Minibinder design against the Streptococcus arsenical resistance operon repressor

The target was the arsenical resistance operon repressor from Streptococcus.

Target sequence: MLDISSDLVVFKALADSNRLRILDYLKKGKSCACDLSDNLGIPQTALSYHMRILCQAKLVKSEQVGKWKHYQLNDNANEQLQSKIDKYFHSVNKLSSYQCKGV

Starting minibinder: GIEKLTKKFLKENKKELEKYFKKMAKLSIQSEDSDEFQEVLNDVLIEATDWIDEEVGSAQSYSNREVDIAAKVILKFFRKYKKENQ

Co-folded model of the target and the binder:
């Protein structure tokens, strides 16, 4: 059964240029909010907003270390995303007939 | 723009937003700079941008300035709410 609502959270999290830049940067390893803000040129307010979206989608995880939040890619983010994509694009029915219900 | 749409969101969804504003009011006793306060503010901001996407009819990519404007509009509305509910 498709859980479209849950999948949409993940796909919407990817549909933003700043969030893609954040994900690319985190390939280098765990980073603090200050480093992300400085290196990506994303002000702290906007960064905080984007990180909340990425964490809710379980693509990124956060950890409080002293005064600063640290962020890293979720270990299973790639597997999770590939599984969701497979649901929408993988053929599961070998029946050849398709009929347009124009009326 | 984003300022008008955020104001419209807040007016039209005030009842649904009270759970967030009550939590923000509790947290604001200590500081509006706390991580917990910022997390709830971001939840409202996400609700706002999701609502705006539906109102406009397509998913939007929000600039840093647009996010900042929306956040400031929400905070102004929250502070008015807090004053009225003292």

All structures described here, and all gains, losses and ties in binding, were computed rather than measured.

Round 1 made the edit D68N in helix 3 of the binder, where D68 only grazed target T45. Against the parent (the best design so far, here the starting one), it was predicted to be a neutral change. N68 also just brushed T45, so the negative charge seemed to matter little at this edge. The edit was not kept.

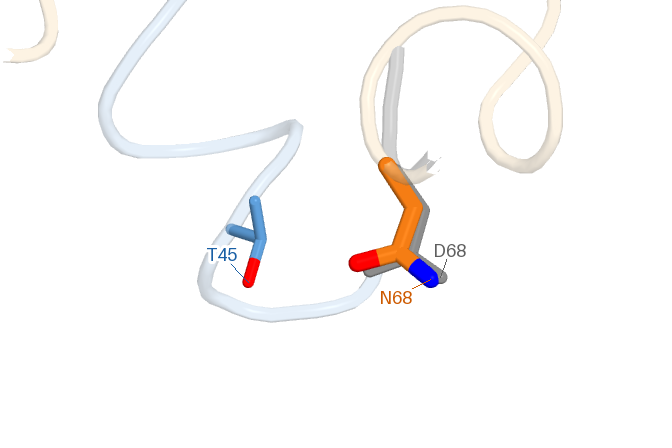
D68N near target T45, with the old side chain in gray, the new one in orange and the target in blue. These views use one predicted model apiece and draw its polar contacts as dashes; some don't hold up in repeat predictions, and the text doesn't count them.

Round 2 made D35S in helix 2, where D35 hydrogen-bonded to target Q64. The binder was predicted to grip the target about as tightly as the parent did. S35 made a hydrogen bond to the same residue, suggesting that a hydroxyl could stand in for the carboxylate. The parent stayed.

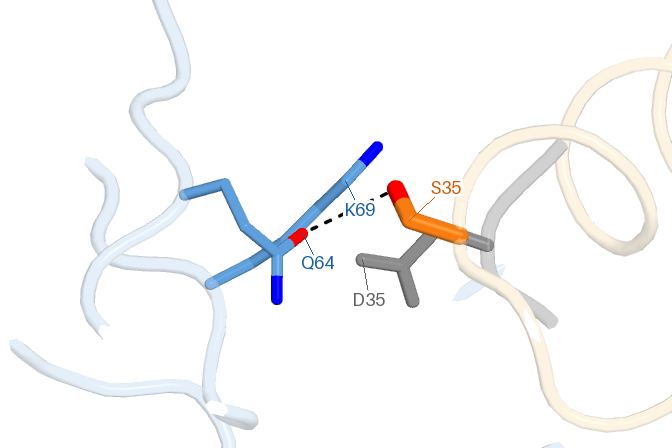
D35S with target Q64 and K69.

Round 3 tried D43Y. In helix 2, D43 formed a salt bridge with target R52 and a hydrogen bond with target Q56. In the prediction, the variant fell far short of the parent and was dropped. It could not be placed on the target reliably. Tyrosine likely left the arginine without a countercharge while adding bulk to a polar site.

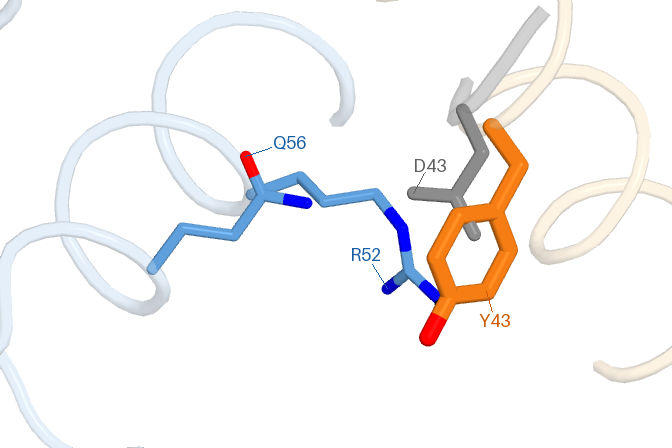
D43Y with target R52 and Q56.

Round 4 combined I46S/T49L/S61T/N64Y. Binder I46 packed against target Y49, R52 and I53, and binder T49 both packed against and hydrogen-bonded to that tyrosine. S61, in a binder loop, hydrogen-bonded to target D16, while binder N64 hydrogen-bonded to target N18 and rested on target P43 and A46. Relative to the parent, the modelled interaction became much weaker, and the set was discarded. No dependable binding pose emerged. Lost hydrophobic packing and disturbed hydrogen bonds were both plausible causes, but no single edit could be blamed.

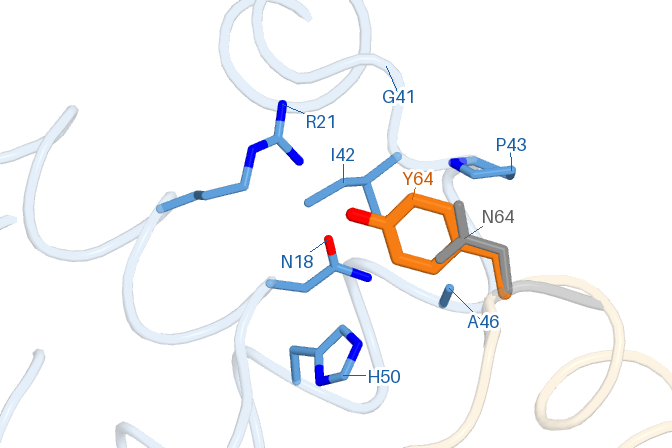
N64Y, overlaid on the parent's pose, with target N18, R21, G41, I42, P43, A46 and H50.

Round 5 made E16A in helix 1, where binder E16 had no lasting contact with the target. Predicted binding stayed put. The alanine made no steady contact either, as suited a position outside the interface, and it was not adopted.

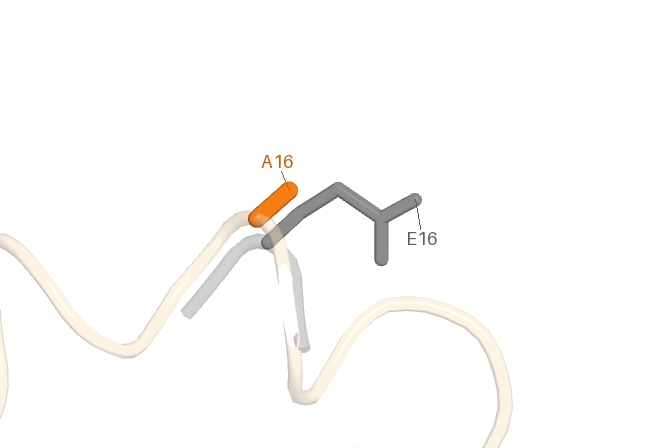
E16A, with no target residue near enough to draw.

Round 6 tried D43L, replacing the aspartate that paired with target R52 and Q56. The result was predicted to be a worse binder and was set aside. Its placement on the target was uncertain. Leucine is close to aspartate in shape but offers neither charge nor side-chain hydrogen bonds, which suggested that polarity mattered here as well as size.

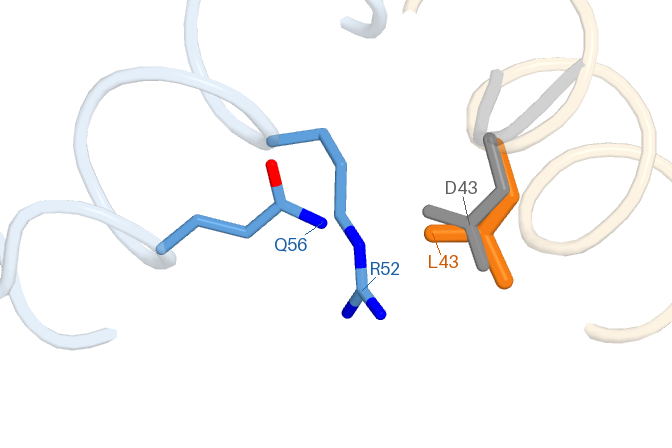
D43L with target R52 and Q56.

Round 7 combined D35E/E39K/D53E/D68H. Binder D35 hydrogen-bonded to target Q64, E39 and D53 formed salt bridges with target K69 and K12 respectively, and D68 grazed target T45. With these edits, the binder was expected to hold the target more loosely than the parent, which was retained. The model settled on no trustworthy pose. Putting a lysine opposite target K69 may have turned attraction into repulsion, though that edit was not tested alone.

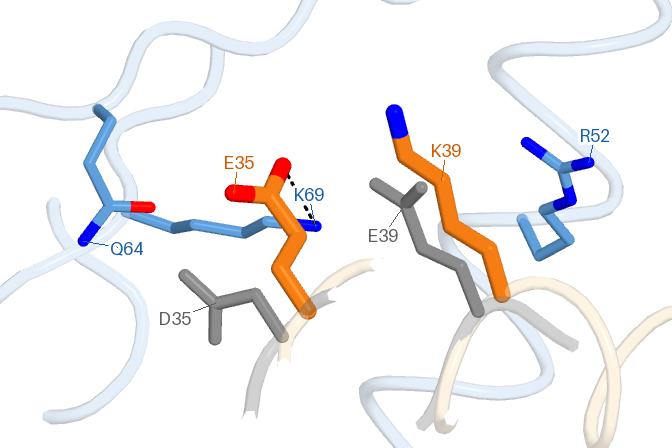
E39K and D35E with target R52, Q64 and K69.

Round 8 tried D43W, again at the partner of target R52 and Q56. The variant badly underperformed the parent in the prediction and was rejected. It too lacked a reliable pose. All three replacements had removed the acid, and the two aromatic ones cost the most, consistent with a site that needed negative charge and had little room for a ring.

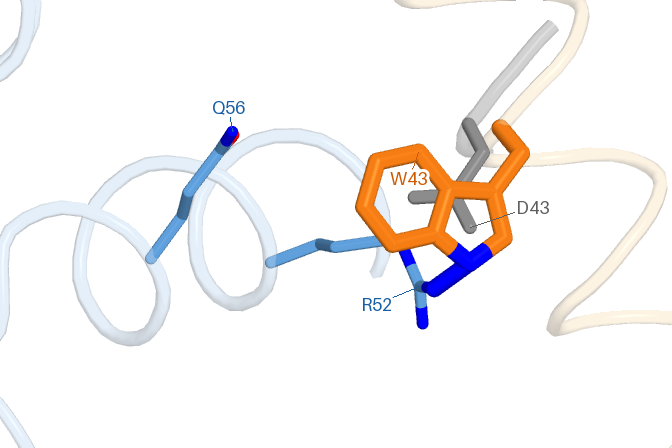
D43W with target R52 and Q56.

Round 9 made N64F in helix 3, where the asparagine hydrogen-bonded to target N18 and packed on target P43 and A46. This weakened the predicted interaction relative to the parent, so it was not kept. The bound arrangement was uncertain. Phenylalanine could not supply the hydrogen bond and may have been too large for the spot.

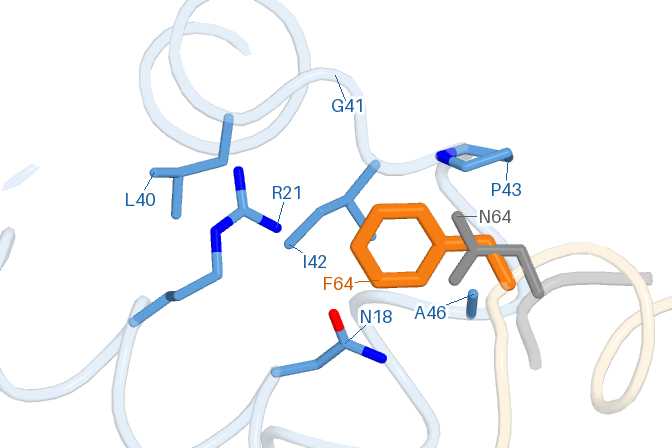
N64F with target N18, R21, L40, G41, I42, P43 and A46.

Round 10 made N64Q, lengthening that same partner of target N18, P43 and A46 by one carbon. Predicted binding went down, and the parent stood. Again no pose could be trusted. Since glutamine kept the amide, the site appeared to need asparagine's short reach and not merely a polar group.

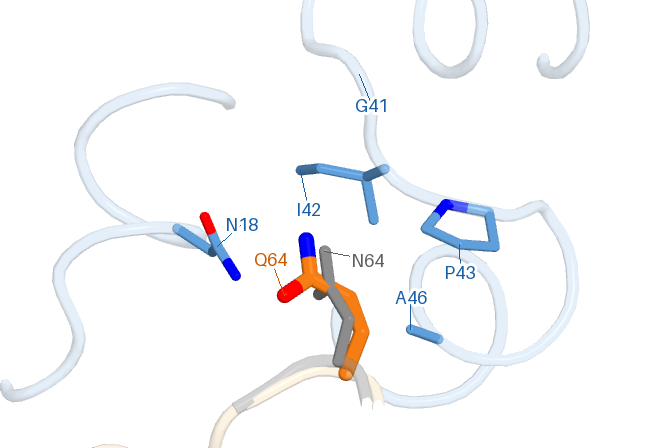
N64Q with target N18, G41, I42, P43 and A46.

Round 11 combined E39W/L45F/I46W/T49F in helix 2. Binder E39 formed a salt bridge with target K69. Binder L45, I46 and T49 all lay against target Y49, with T49 also hydrogen-bonding to it and I46 reaching target R52 and I53. The variant was predicted to be a far worse binder and was abandoned. It had no convincing placement. Four aromatic side chains may together have overfilled the contact, besides removing polar interactions.

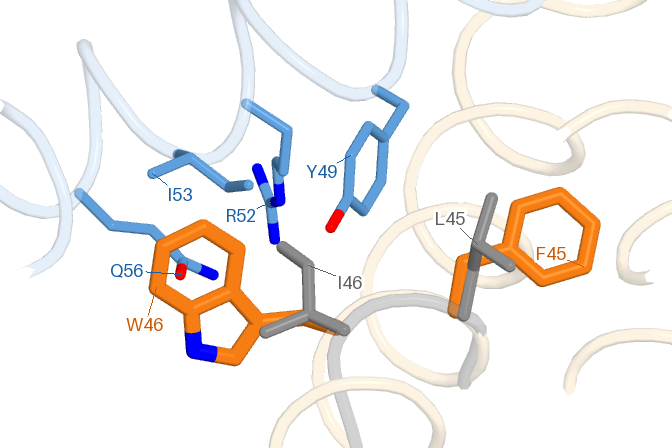
I46W and L45F, overlaid on the parent's pose, with target Y49, R52, I53 and Q56.

Round 12 made L41F in helix 2, where binder L41 had no steady target contact. Once edited, the binder was predicted to grip more tightly than the parent, and it became the new parent. F41 had no steady contact either, but binder E39 now packed on target R52 and binder N64 hydrogen-bonded to the backbone of target G41. The effect was presumably indirect, perhaps through altered packing among the binder's helices.

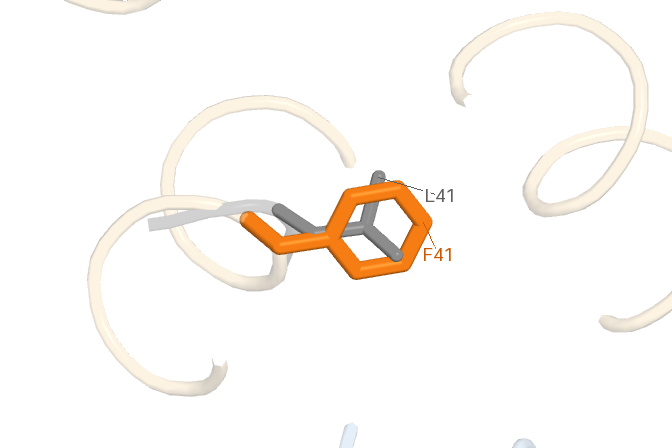
L41F, with no target residue close enough to show.

Round 13 tried S61R, replacing the loop serine that hydrogen-bonded to target D16. The variant trailed the parent in predicted binding and was dropped. R61 only skimmed target A15 and D16, and binder N64 lost its bond to the target G41 backbone. Despite the opposite charges, no salt bridge formed, possibly because arginine was too long for such a close partner.

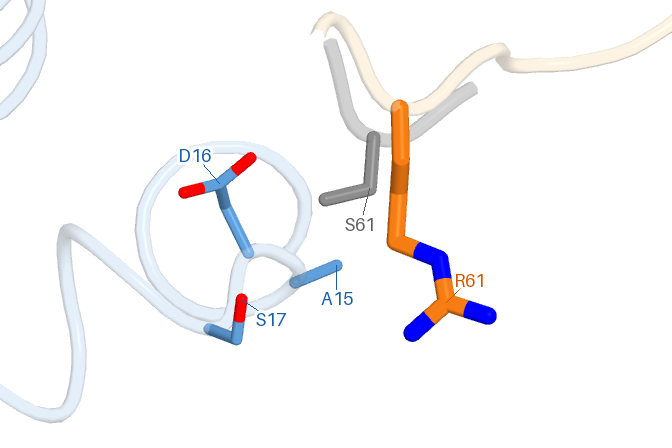
S61R with target A15, D16 and S17.

Round 14 tried S61L at the same partner of target D16. Compared with the parent, the computed interaction was weaker, and serine stayed. Like arginine, leucine hardly touched target A15 and D16, and binder N64 again lost its bond to target G41. The shared pattern suggested that a small hydrogen-bond donor helped seat the loop and the nearby part of helix 3.

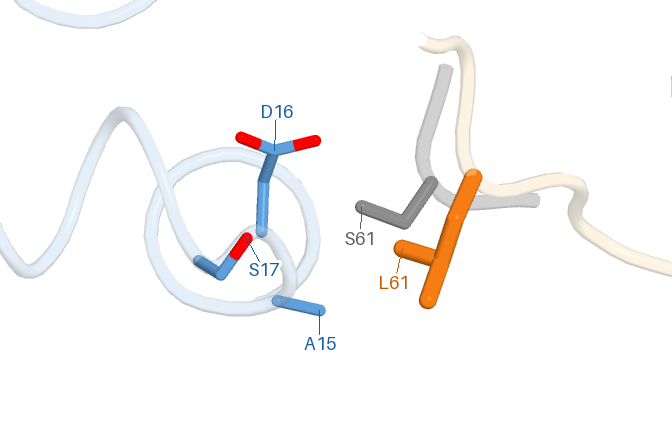
S61L with target A15, D16 and S17.

Round 15 made V67I in helix 3, where V67 packed on target A46 and Y49. Predicted binding went up, and the edit was carried forward. I67 kept both contacts and also reached target H50. The extra carbon probably filled spare space while preserving valine's branched, hydrophobic character.

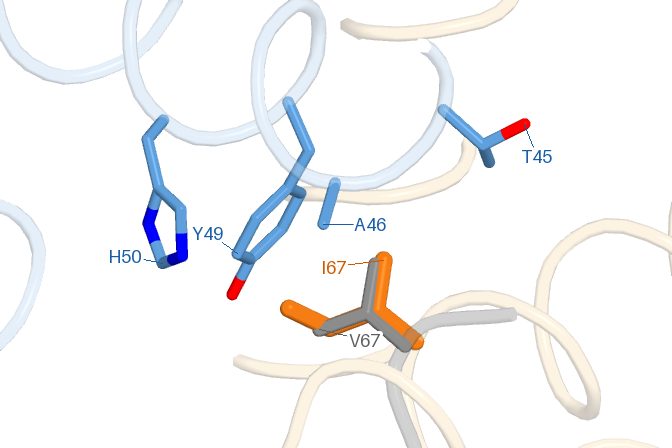
V67I with target T45, A46, Y49 and H50.

Round 16 combined D35S/E39D/E54K/D68V. In this parent, binder D35 packed on target K69, and E39 formed a salt bridge with that lysine and packed on target R52. Binder E54 had no steady contact, and D68 grazed target T45. The variant was predicted to be a better binder and took over as the parent. S35 hydrogen-bonded to target K69, D39 formed salt bridges with both target R52 and K69, V68 packed on target T45, and K54 made no lasting contact. The added salt bridge and packing were plausible contributors, but credit could not be assigned, and D35S alone had been neutral in the starting design.

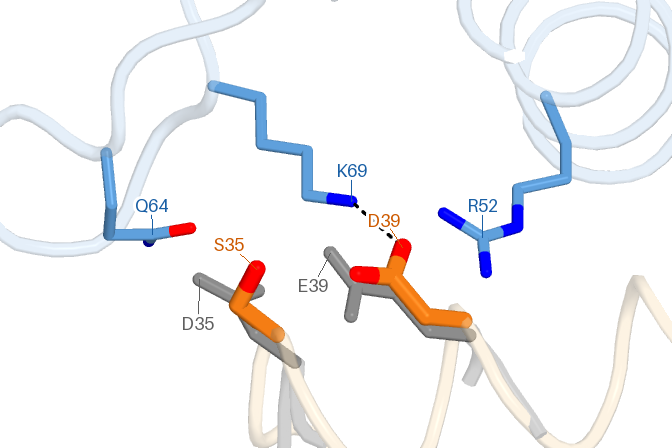
E39D and D35S with target R52, Q64 and K69.

Round 17 combined D39E/L45I/T49I/A71Q. Binder D39 bridged target R52 and K69, L45 and T49 packed on target Y49, T49 also hydrogen-bonded to it, and A71 just brushed target T45. With these edits the binder was expected to grip more loosely than the parent, so none was kept. E39 retained both salt bridges, and both isoleucines packed on target Y49, but the hydrogen bond to it disappeared. Q71 packed on and hydrogen-bonded to target T45, while binder V68 lost its packing there. Binder N42 and N64 also gained contacts with target Y49 and H50, respectively. The losses may have outweighed these gains, but the contacts did not settle why.

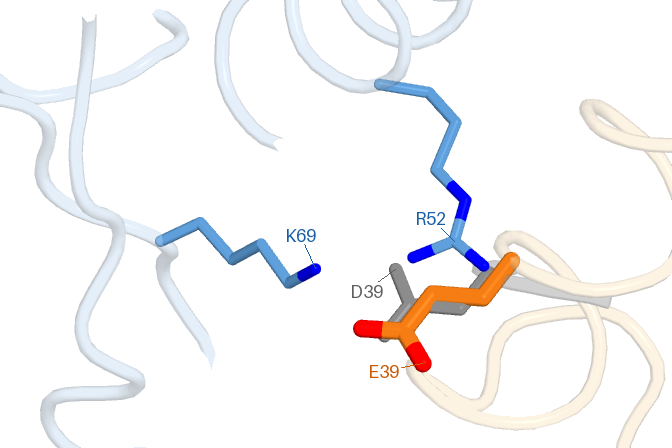
D39E with target R52 and K69.

Round 18 made I46L, where the binder's isoleucine packed on target Y49, R52 and I53. The variant underperformed the parent in the prediction and was not adopted. L46 touched the same residues, but binder S35 switched from target K69 to Q64, N42 lost its hydrogen bond to target S48, and V68 came off target T45. Binder N64 gained a hydrogen bond to target H50. Leucine's different branching may have shifted how the whole binder sat.

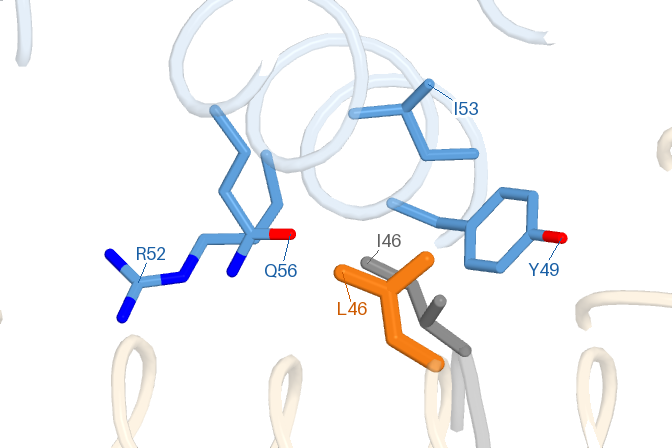
I46L with target Y49, R52, I53 and Q56.

The best design overall came from round 16 and carried D35S/E39D/L41F/E54K/V67I/D68V. It was predicted to bind far better than the starting design, with a confidently modelled interface, although the contacts gained earlier with target G41 and H50 did not persist in its final model.

Final sequence: GIEKLTKKFLKENKKELEKYFKKMAKLSIQSEDSSEFQDVFNDVLIEATDWIDKEVGSAQSYSNREIVIAAKVILKFFRKYKKENQ

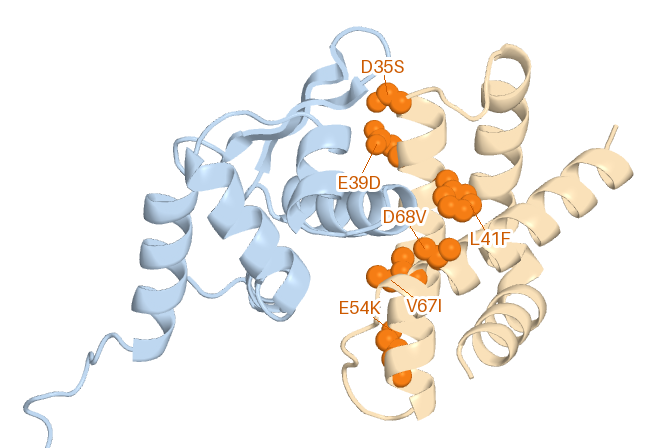
The whole final complex, with the target in pale blue, the binder in pale orange and side chains that differ from the start as orange spheres.

Overall, the predictions favored a binder whose helices 2 and 3 met target A46, Y49 and I53 with medium-sized side chains: isoleucine at binder positions 46 and 67, beside L45 and a hydrogen-bonding T49. They favored acids at binder positions 39 and 43, facing target R52 and K69, and short polar residues at 42, 61 and 64 to hydrogen-bond with target S48, D16 and N18. Phenylalanine at binder position 41 helped without steadily touching the target, while S35 and V68 were supported only as part of a combination. The changes to avoid were replacing the binder's D43 with hydrophobic or aromatic residues, enlarging its S61 or N64, and swapping its I46 for leucine. Sets of edits that crowded the helix 2 contact with aromatics or put a lysine at binder position 39 were also disfavored.